The target was a DNA-binding protein from Micromonospora: MRLVALSDIADMLGGVSRTRATEITNRATFPAPIDTVASGKVRVWDRAAVEAWIREHRPHQAQAVNPDEC

The starting antibody Fv, numbered sequentially along its heavy (H:) and light (L:) chains, was: VH: QVQLQQWGAGLLKPSETLSLTCAVYGGSVGSYDWSWIRQPPGKGLEWIGEIYRSGTTIYNPSLKSRVTMSVDTSKNQFSLKVSSVTAADTAVYFCARILEGDEAMDVWGKGTTVTVSS VL: QSVLTQPPSASGTPGQRVSISCSGSSSDFASRVVWWYQQLPGTAPKLLIFGNSKRPSGVPDRFSGSKSGTSASLAISGLRSEDEADYYCAALGGLGDTTVFGTGTKVTVL

Co-folded model of the target and the binder:
Amino acid sequence: MRLVALSDIADMLGGVSRTRATEITNRATFPAPIDTVASGKVRVWDRAAVEAWIREHRPHQAQAVNPDEC
Amino acid sequence: QVQLQQWGAGLLKPSETLSLTCAVYGGSVGSYDWSWIRQPPGKGLEWIGEIYRSGTTIYNPSLKSRVTMSVDTSKNQFSLKVSSVTAADTAVYFCARILEGDEAMDVWGKGTTVTVSS
Amino acid sequence: QSVLTQPPSASGTPGQRVSISCSGSSSDFASRVVWWYQQLPGTAPKLLIFGNSKRPSGVPDRFSGSKSGTSASLAISGLRSEDEADYYCAALGGLGDTTVFGTGTKVTVL
């Protein structure tokens, strides 16, 4: 299992700001975090789940989120 | 399908506050994120900013000190205010919906012409 | 700071192919996704291309977008008189928090 935090997701979305990444990750369609760390201050997600969401909603960024280890 | 109708005062004097409203039909204002864009006569498009369903706003830095956006869920509307207008604020103003999952603007209002006298 | 430069005009005869470039002045443009908007005379803009090359429902496949490094392109094949319009590219600027529109291209059908 590969984990990503908000900054990783911002990069995966094409270099969006932290503000945009926060708004996108709080949408009802976005995968739920699988855990929180640092006393609940840092959310972490399954990279594969985030990549699937990006593939569905932002298909031309799929190269960055569709690695060979499917 | 979402449709947008917009209105507001069309003629202003310098120093007044521009106030525009965009009504949402075929959907809830609270279910989407929204943007305002303007176009001075004979010129290109200029992004003014956007408001997320959370209430968070992002404004064009060149306008940030004068711009306020808000959402009224009871009326199913969102709005733009630009304070201290000058002739440079003369433009057609458009409201738009941000495409779900993207940053593109996929539904646009028809535009409201605002003229600031010289 | 992000400036998206487009040629001010392009022209063609019916049936020809017209291409419009969009280039960014900032180093971050290579990683940006590009959108295209069509604005017919006297009307609001309409989303034409998102995600560099994806067409929304209802946009004919004679409109195509591409992106390569620091440059994006919109192509109109089989040019028709109704394609006479202004075309704007757009992308995130700055730190990925703002939207920047290109300078605009007027397409004339001869």

Every structure and outcome here is a computed prediction, and none was measured in the lab.

After L:L92H/L:L95Y, the predicted affinity for the target was lower than that of the start. Both positions lie in CDR-L3, where L:L92 had rested against target V16 and R20, and L:L95 had only grazed target G15, V16 and S17. This candidate could not be placed reliably on the target, so there were no new contacts to compare. A polar histidine may have spoiled the packing, or a bulky tyrosine may have lacked room. The start remained the running best.

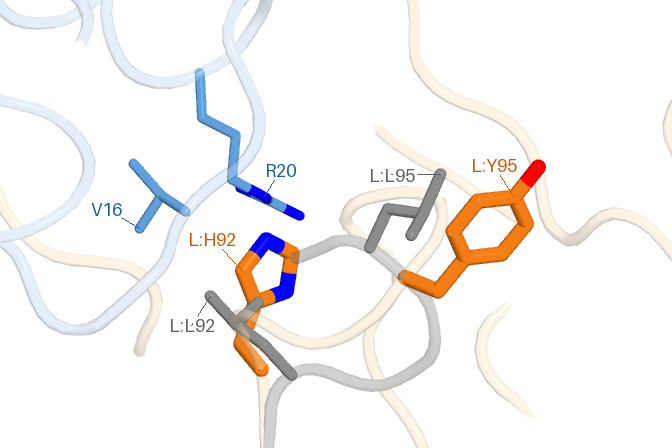
L:L92H/L:L95Y is laid onto the earlier design's pose beside target V16 and R20, with old side chains in gray, new ones in orange and target residues in blue. Only one of the repeated predictions is pictured each time, with dashes for its possible hydrogen bonds; the discussion ignores those that don't recur across predictions.

Once H:E103D was introduced, the modelled interaction persisted essentially unaltered. The CDR-H3 glutamate had lain against target R20 while forming a salt bridge with target R58. Aspartate has the same charge on a shorter arm, and in a shifted pose it paired with R20 instead. Trading one arginine partner for another may explain the even result, and the glutamate stayed.

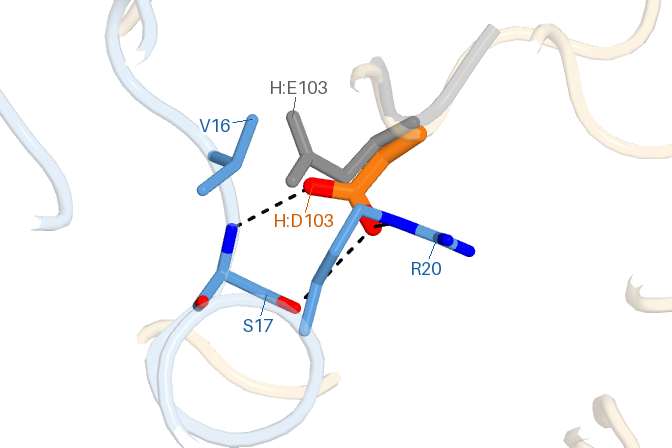
H:E103D is shown with target V16, S17 and R20, the old binder laid onto the new pose.

The model suggested that L:S31R/L:K54L left affinity for the target higher than before. In CDR-L1, the new arginine only brushed target G14, as the serine had. In CDR-L2, the lysine had leaned on target H60, whereas the leucine settled against target P59. Leucine is a natural partner for proline's nonpolar ring, but the substitutions came together and neither can take the credit alone. Both were carried forward.

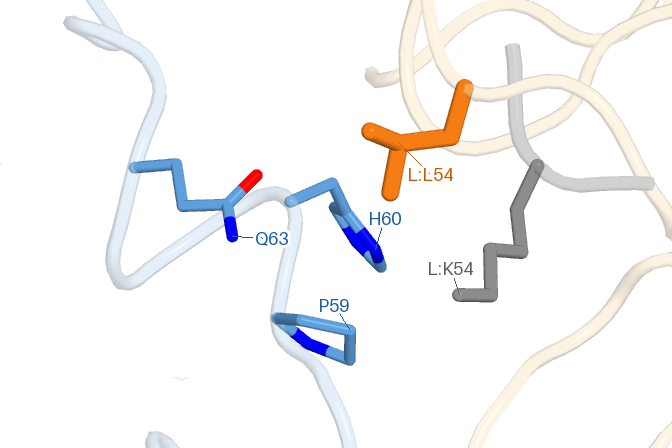
L:K54L is shown with target P59, H60 and Q63.

Carrying H:D33Q, the antibody was probably a weaker binder than the running best, according to the model. The CDR-H1 aspartate had formed a salt bridge with target R27, which the neutral glutamine reduced to a hydrogen bond. Elsewhere, H:E100 gained contacts with target R27 and T29, L:R31 bonded to the backbone of target D11, and H:R53 no longer held its positive charge near R27. These changes did not make up the difference, suggesting that the negative charge at H:33 mattered. The aspartate was kept.

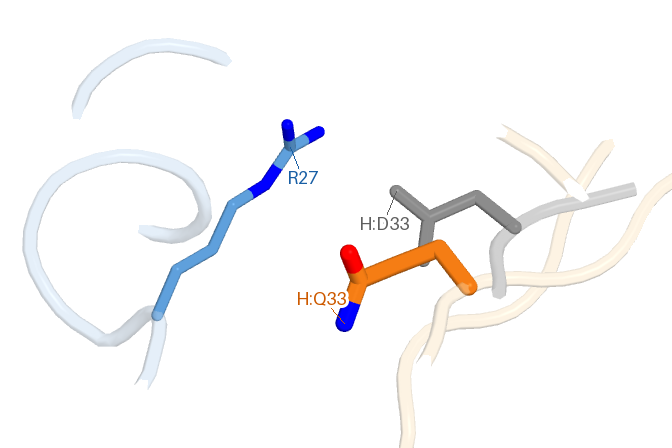
H:D33Q is shown beside target R27.

After H:S54K/H:I58T, the computed affinity was far lower. In CDR-H2, the serine had hydrogen-bonded to target E23 and the isoleucine had packed against target T19. No dependable pose emerged for the candidate, so any explanation is tentative. Lysine might look like a good match for a glutamate, but it could be too long for a spot that suited serine, while threonine offers less nonpolar surface than isoleucine. The pair was dropped.

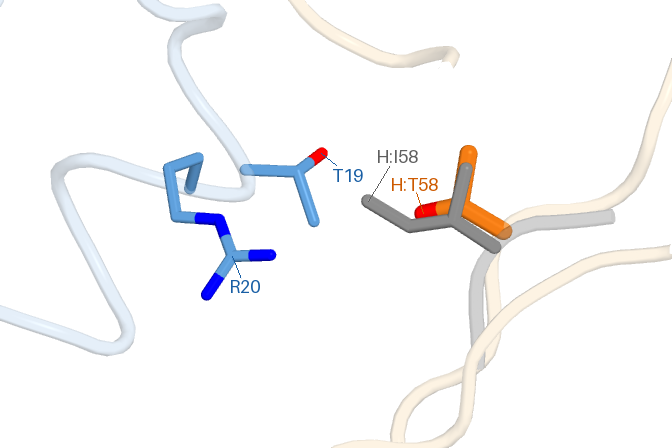
H:I58T is shown with target T19 and R20.

Once L:A30V/L:D97E was introduced, the predicted interaction strengthened. Neither alanine nor valine at L:30, in CDR-L1, made a lasting contact with the target. In CDR-L3, the aspartate had used only its backbone to bond to target R20. Glutamate kept that bond and also reached target S17, hydrogen-bonding to it and packing against it. Meanwhile, H:I58 gained packing with R20, and L:G96 lost its backbone bond to that residue. Glutamate's extra reach was the more visible explanation, though this candidate did not isolate it. Both substitutions joined the running best.

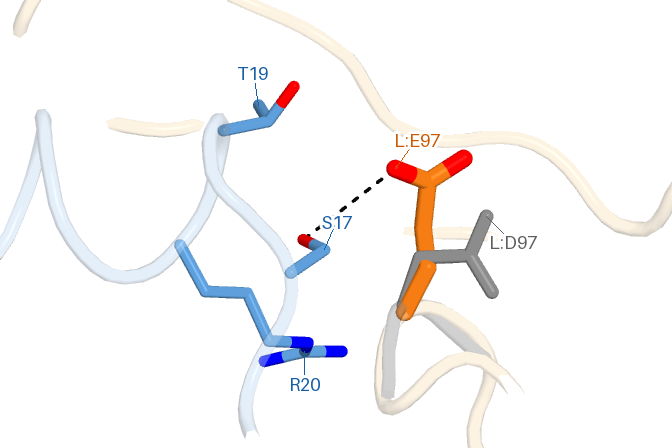
L:D97E is shown with target S17, T19 and R20.

The model suggested that L:L54I/L:G96R left affinity lower than before. The leucine in CDR-L2 was by now only skimming target P59, and isoleucine made no consistent contact. In CDR-L3, the glycine's backbone had bonded to the backbone of target S17. Arginine exchanged that for a salt bridge with target D11 and packing against target G15, and the pose moved. H:E103 switched its salt bridge from target R58 to R20, while R20 lost its hydrogen bond with H:Y52 and its contact with H:I58. A new salt bridge may not repay the disruption around it. Neither substitution was kept.

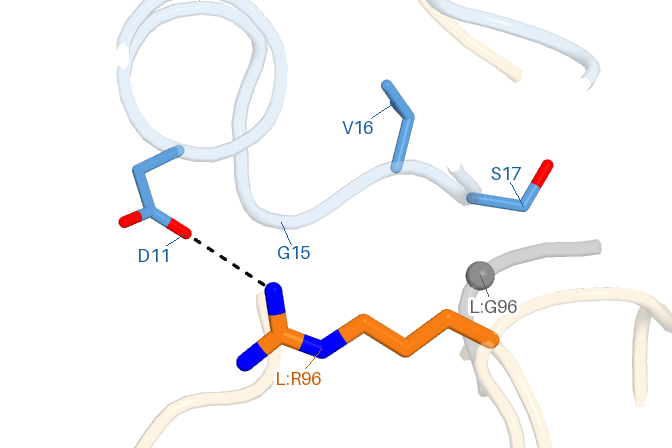
L:G96R is shown with target D11, G15, V16 and S17.

Carrying L:L95N, the antibody was expected to bind about as well as the running best. The CDR-L3 leucine had lightly touched target G15, V16 and S17, and the asparagine just grazed S17. With so little contact to lose, the change from nonpolar to polar apparently mattered little. The running best kept its leucine.

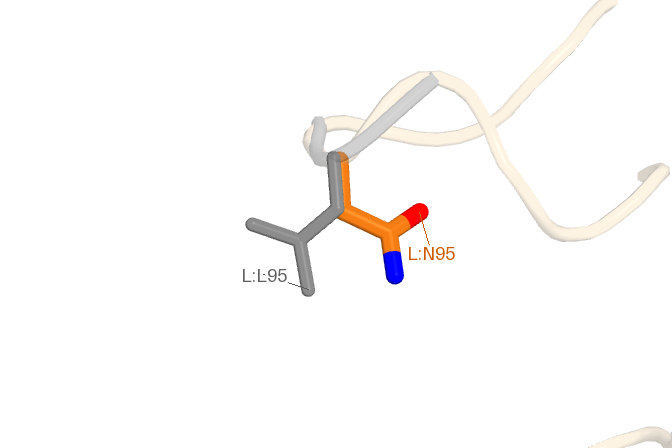
L:L95N is shown with no target residue close enough to be drawn.

After L:G96P, the predicted affinity was lower. The backbone hydrogen bond from this position to target S17 disappeared, and proline found no stable contact of its own. The pose shifted, with L:E97 picking up contacts to target V16, S17 and R20 while H:I58 came away from R20. Proline has no backbone NH and restricts a loop's shape. Since arginine had lost the same bond, glycine's small size and flexibility may be what let the backbones meet. The glycine stayed.

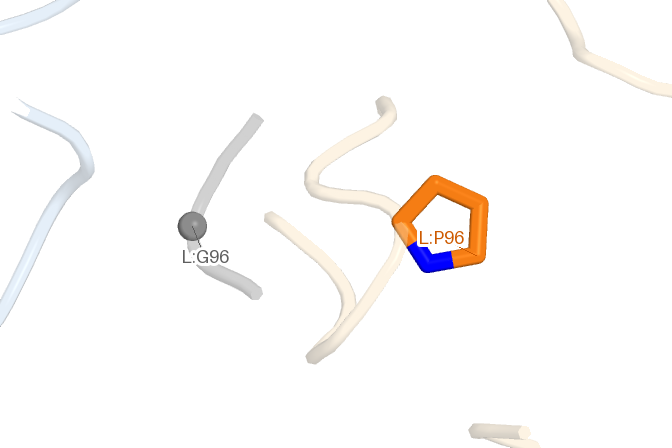
L:G96P is shown with the old binder laid onto the new pose and no target residue near enough to draw.

Once H:T56N/L:L92I was introduced, the computed interaction held at about the same strength. In CDR-H2, asparagine preserved the threonine's hydrogen bond to target E23 but not its packing. In CDR-L3, isoleucine stayed against target R20 but let go of target V16. The backbones of H:L99 and H:E100 gained bonds to target R27, while R20 lost its hydrogen bond with H:Y52 and its packing with H:I58. Gains and losses may have cancelled, and the running best was unchanged.

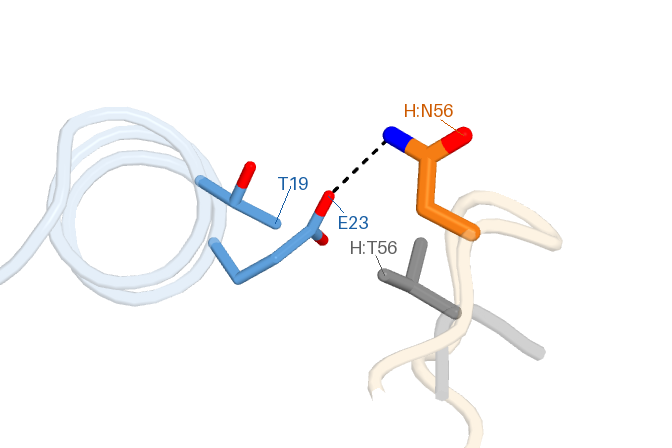
H:T56N is shown with target T19 and E23.

The model suggested that H:D102L/L:L95G left affinity roughly where it was. The CDR-H3 aspartate had made only glancing contact with target R27, R58 and H60, whereas leucine packed against R58 and H60. Glycine at L:95 replaced the leucine's faint contacts with a bond between its backbone and that of target S17, and L:G96 regained its bond to target R20. The contacts did not explain why these additions brought no benefit. The pair was not carried forward.

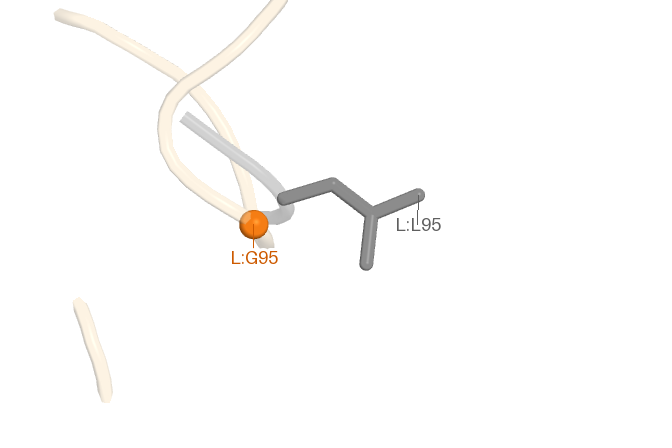
L:L95G is shown with no target residue within drawing range.

Carrying H:G101S, the antibody was predicted to be a stronger binder than the running best. The CDR-H3 glycine had made a backbone hydrogen bond to target R58, and the serine's backbone bonded to target H60 instead. Its neighbours also engaged: the backbone of H:E100 bonded to target R27, and H:D102 settled against H60. In the light chain, L:G96 recovered its bond to target R20. As the serine's bond came from its backbone, the benefit plausibly lay in how the loop sat. This candidate became the running best.

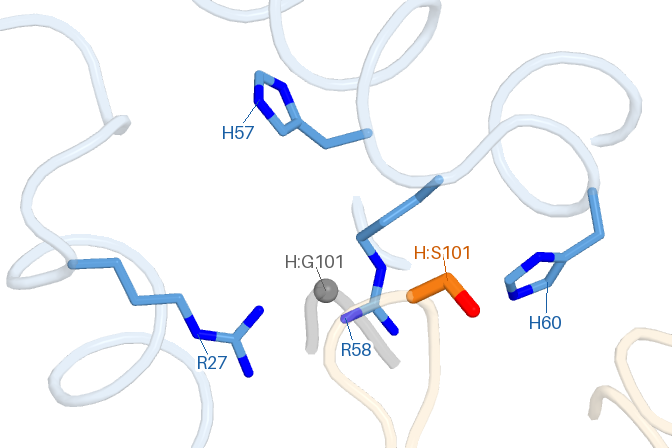
H:G101S is shown with target R27, H57, R58 and H60.

After L:V30A, the modelled affinity was about the same. This restored the starting residue in CDR-L1, and again neither side chain held any regular contact with the target. The result suggested that L:D97E had supplied the gain when it arrived together with L:A30V. Valine remained in the running best.

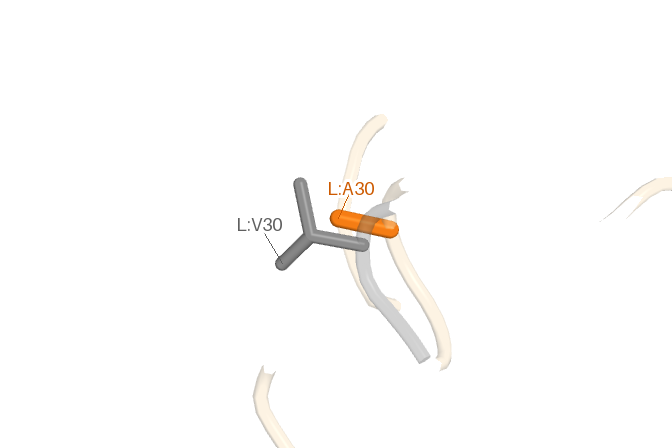
L:V30A is shown with no target residue close enough to appear.

Once H:R53I/L:E97D was introduced, the predicted interaction weakened sharply. In CDR-H2, isoleucine removed a positive charge near target R27 but made no persistent contact itself. At L:97, the shorter aspartate retained the backbone bond to target R20 and lost its hold on target S17. H:S101 gained a backbone bond to target R58. The drop fitted the idea that glutamate's reach mattered, although H:R53 may also have been more useful than its apparent charge repulsion implied. Both substitutions were discarded.

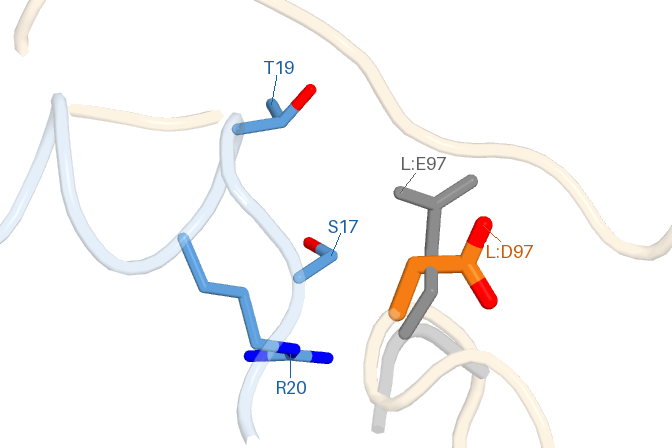
L:E97D is shown with target S17, T19 and R20.

The model suggested that H:Y52F left affinity higher than before. The CDR-H2 tyrosine had hydrogen-bonded to target R20 and rested against target E23. Without the hydroxyl, the ring packed against both, and H:E103 also gained packing with R20. This came at the cost of H:T56's packing against E23 and L:G96's bond to R20. Arginine and glutamate have nonpolar stretches beneath their charged tips, and covering these may have been worth more than the lost bonds. The substitution was kept.

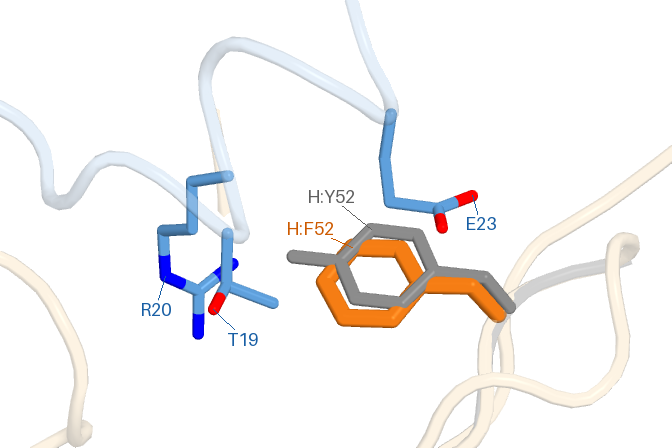
H:Y52F is shown with target T19, R20 and E23.

That candidate was the best overall, combining H:Y52F/H:G101S with L:A30V/L:S31R/L:K54L/L:D97E. It was predicted to bind far better than the start, and its interface was modelled with confidence.

Its sequence was: VH: QVQLQQWGAGLLKPSETLSLTCAVYGGSVGSYDWSWIRQPPGKGLEWIGEIFRSGTTIYNPSLKSRVTMSVDTSKNQFSLKVSSVTAADTAVYFCARILESDEAMDVWGKGTTVTVSS VL: QSVLTQPPSASGTPGQRVSISCSGSSSDFVRRVVWWYQQLPGTAPKLLIFGNSLRPSGVPDRFSGSKSGTSASLAISGLRSEDEADYYCAALGGLGETTVFGTGTKVTVL

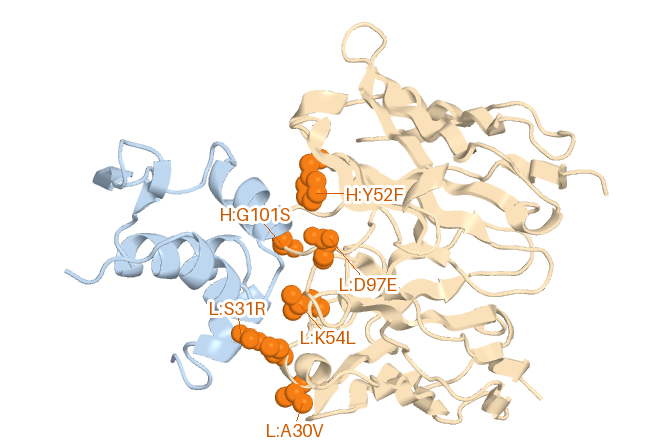
The whole final complex is shown with the target in pale blue, the binder in pale orange and the side chains that differ from the start as orange spheres.

Taken together, the predictions favored a binder that met this target's arginines with acids. In the final model, H:D33 and H:E100 paired with target R27, H:E50 with target R20, and H:E103 with target R58. A shorter acid was tolerated at H:103, but a neutral amide at H:33 was disfavored. Along the target helix bearing T19, R20 and E23, the preferred design combined nonpolar packing from H:F52, H:I58 and L:L92 with hydrogen bonds to E23 from the small polar H:S54 and H:T56.

At the target loop from G14 to S17, the predictions favored glycine at L:96 for a close backbone approach and glutamate at L:97 to reach S17. L:R32 bonded to that loop's backbone, and L:R31 ended up in a salt bridge with nearby target D11. Near target H60, serine was preferred to glycine at H:101. L:30 accepted either alanine or valine, and L:95 tolerated side chains smaller than leucine.

The changes to avoid, by these predictions, were removing the charge at H:33 and putting proline, or probably any bulky residue, at L:96. L:L92H/L:L95Y was also disfavored, and the steepest predicted losses came from H:S54K/H:I58T and H:R53I/L:E97D, each tested only as a pair.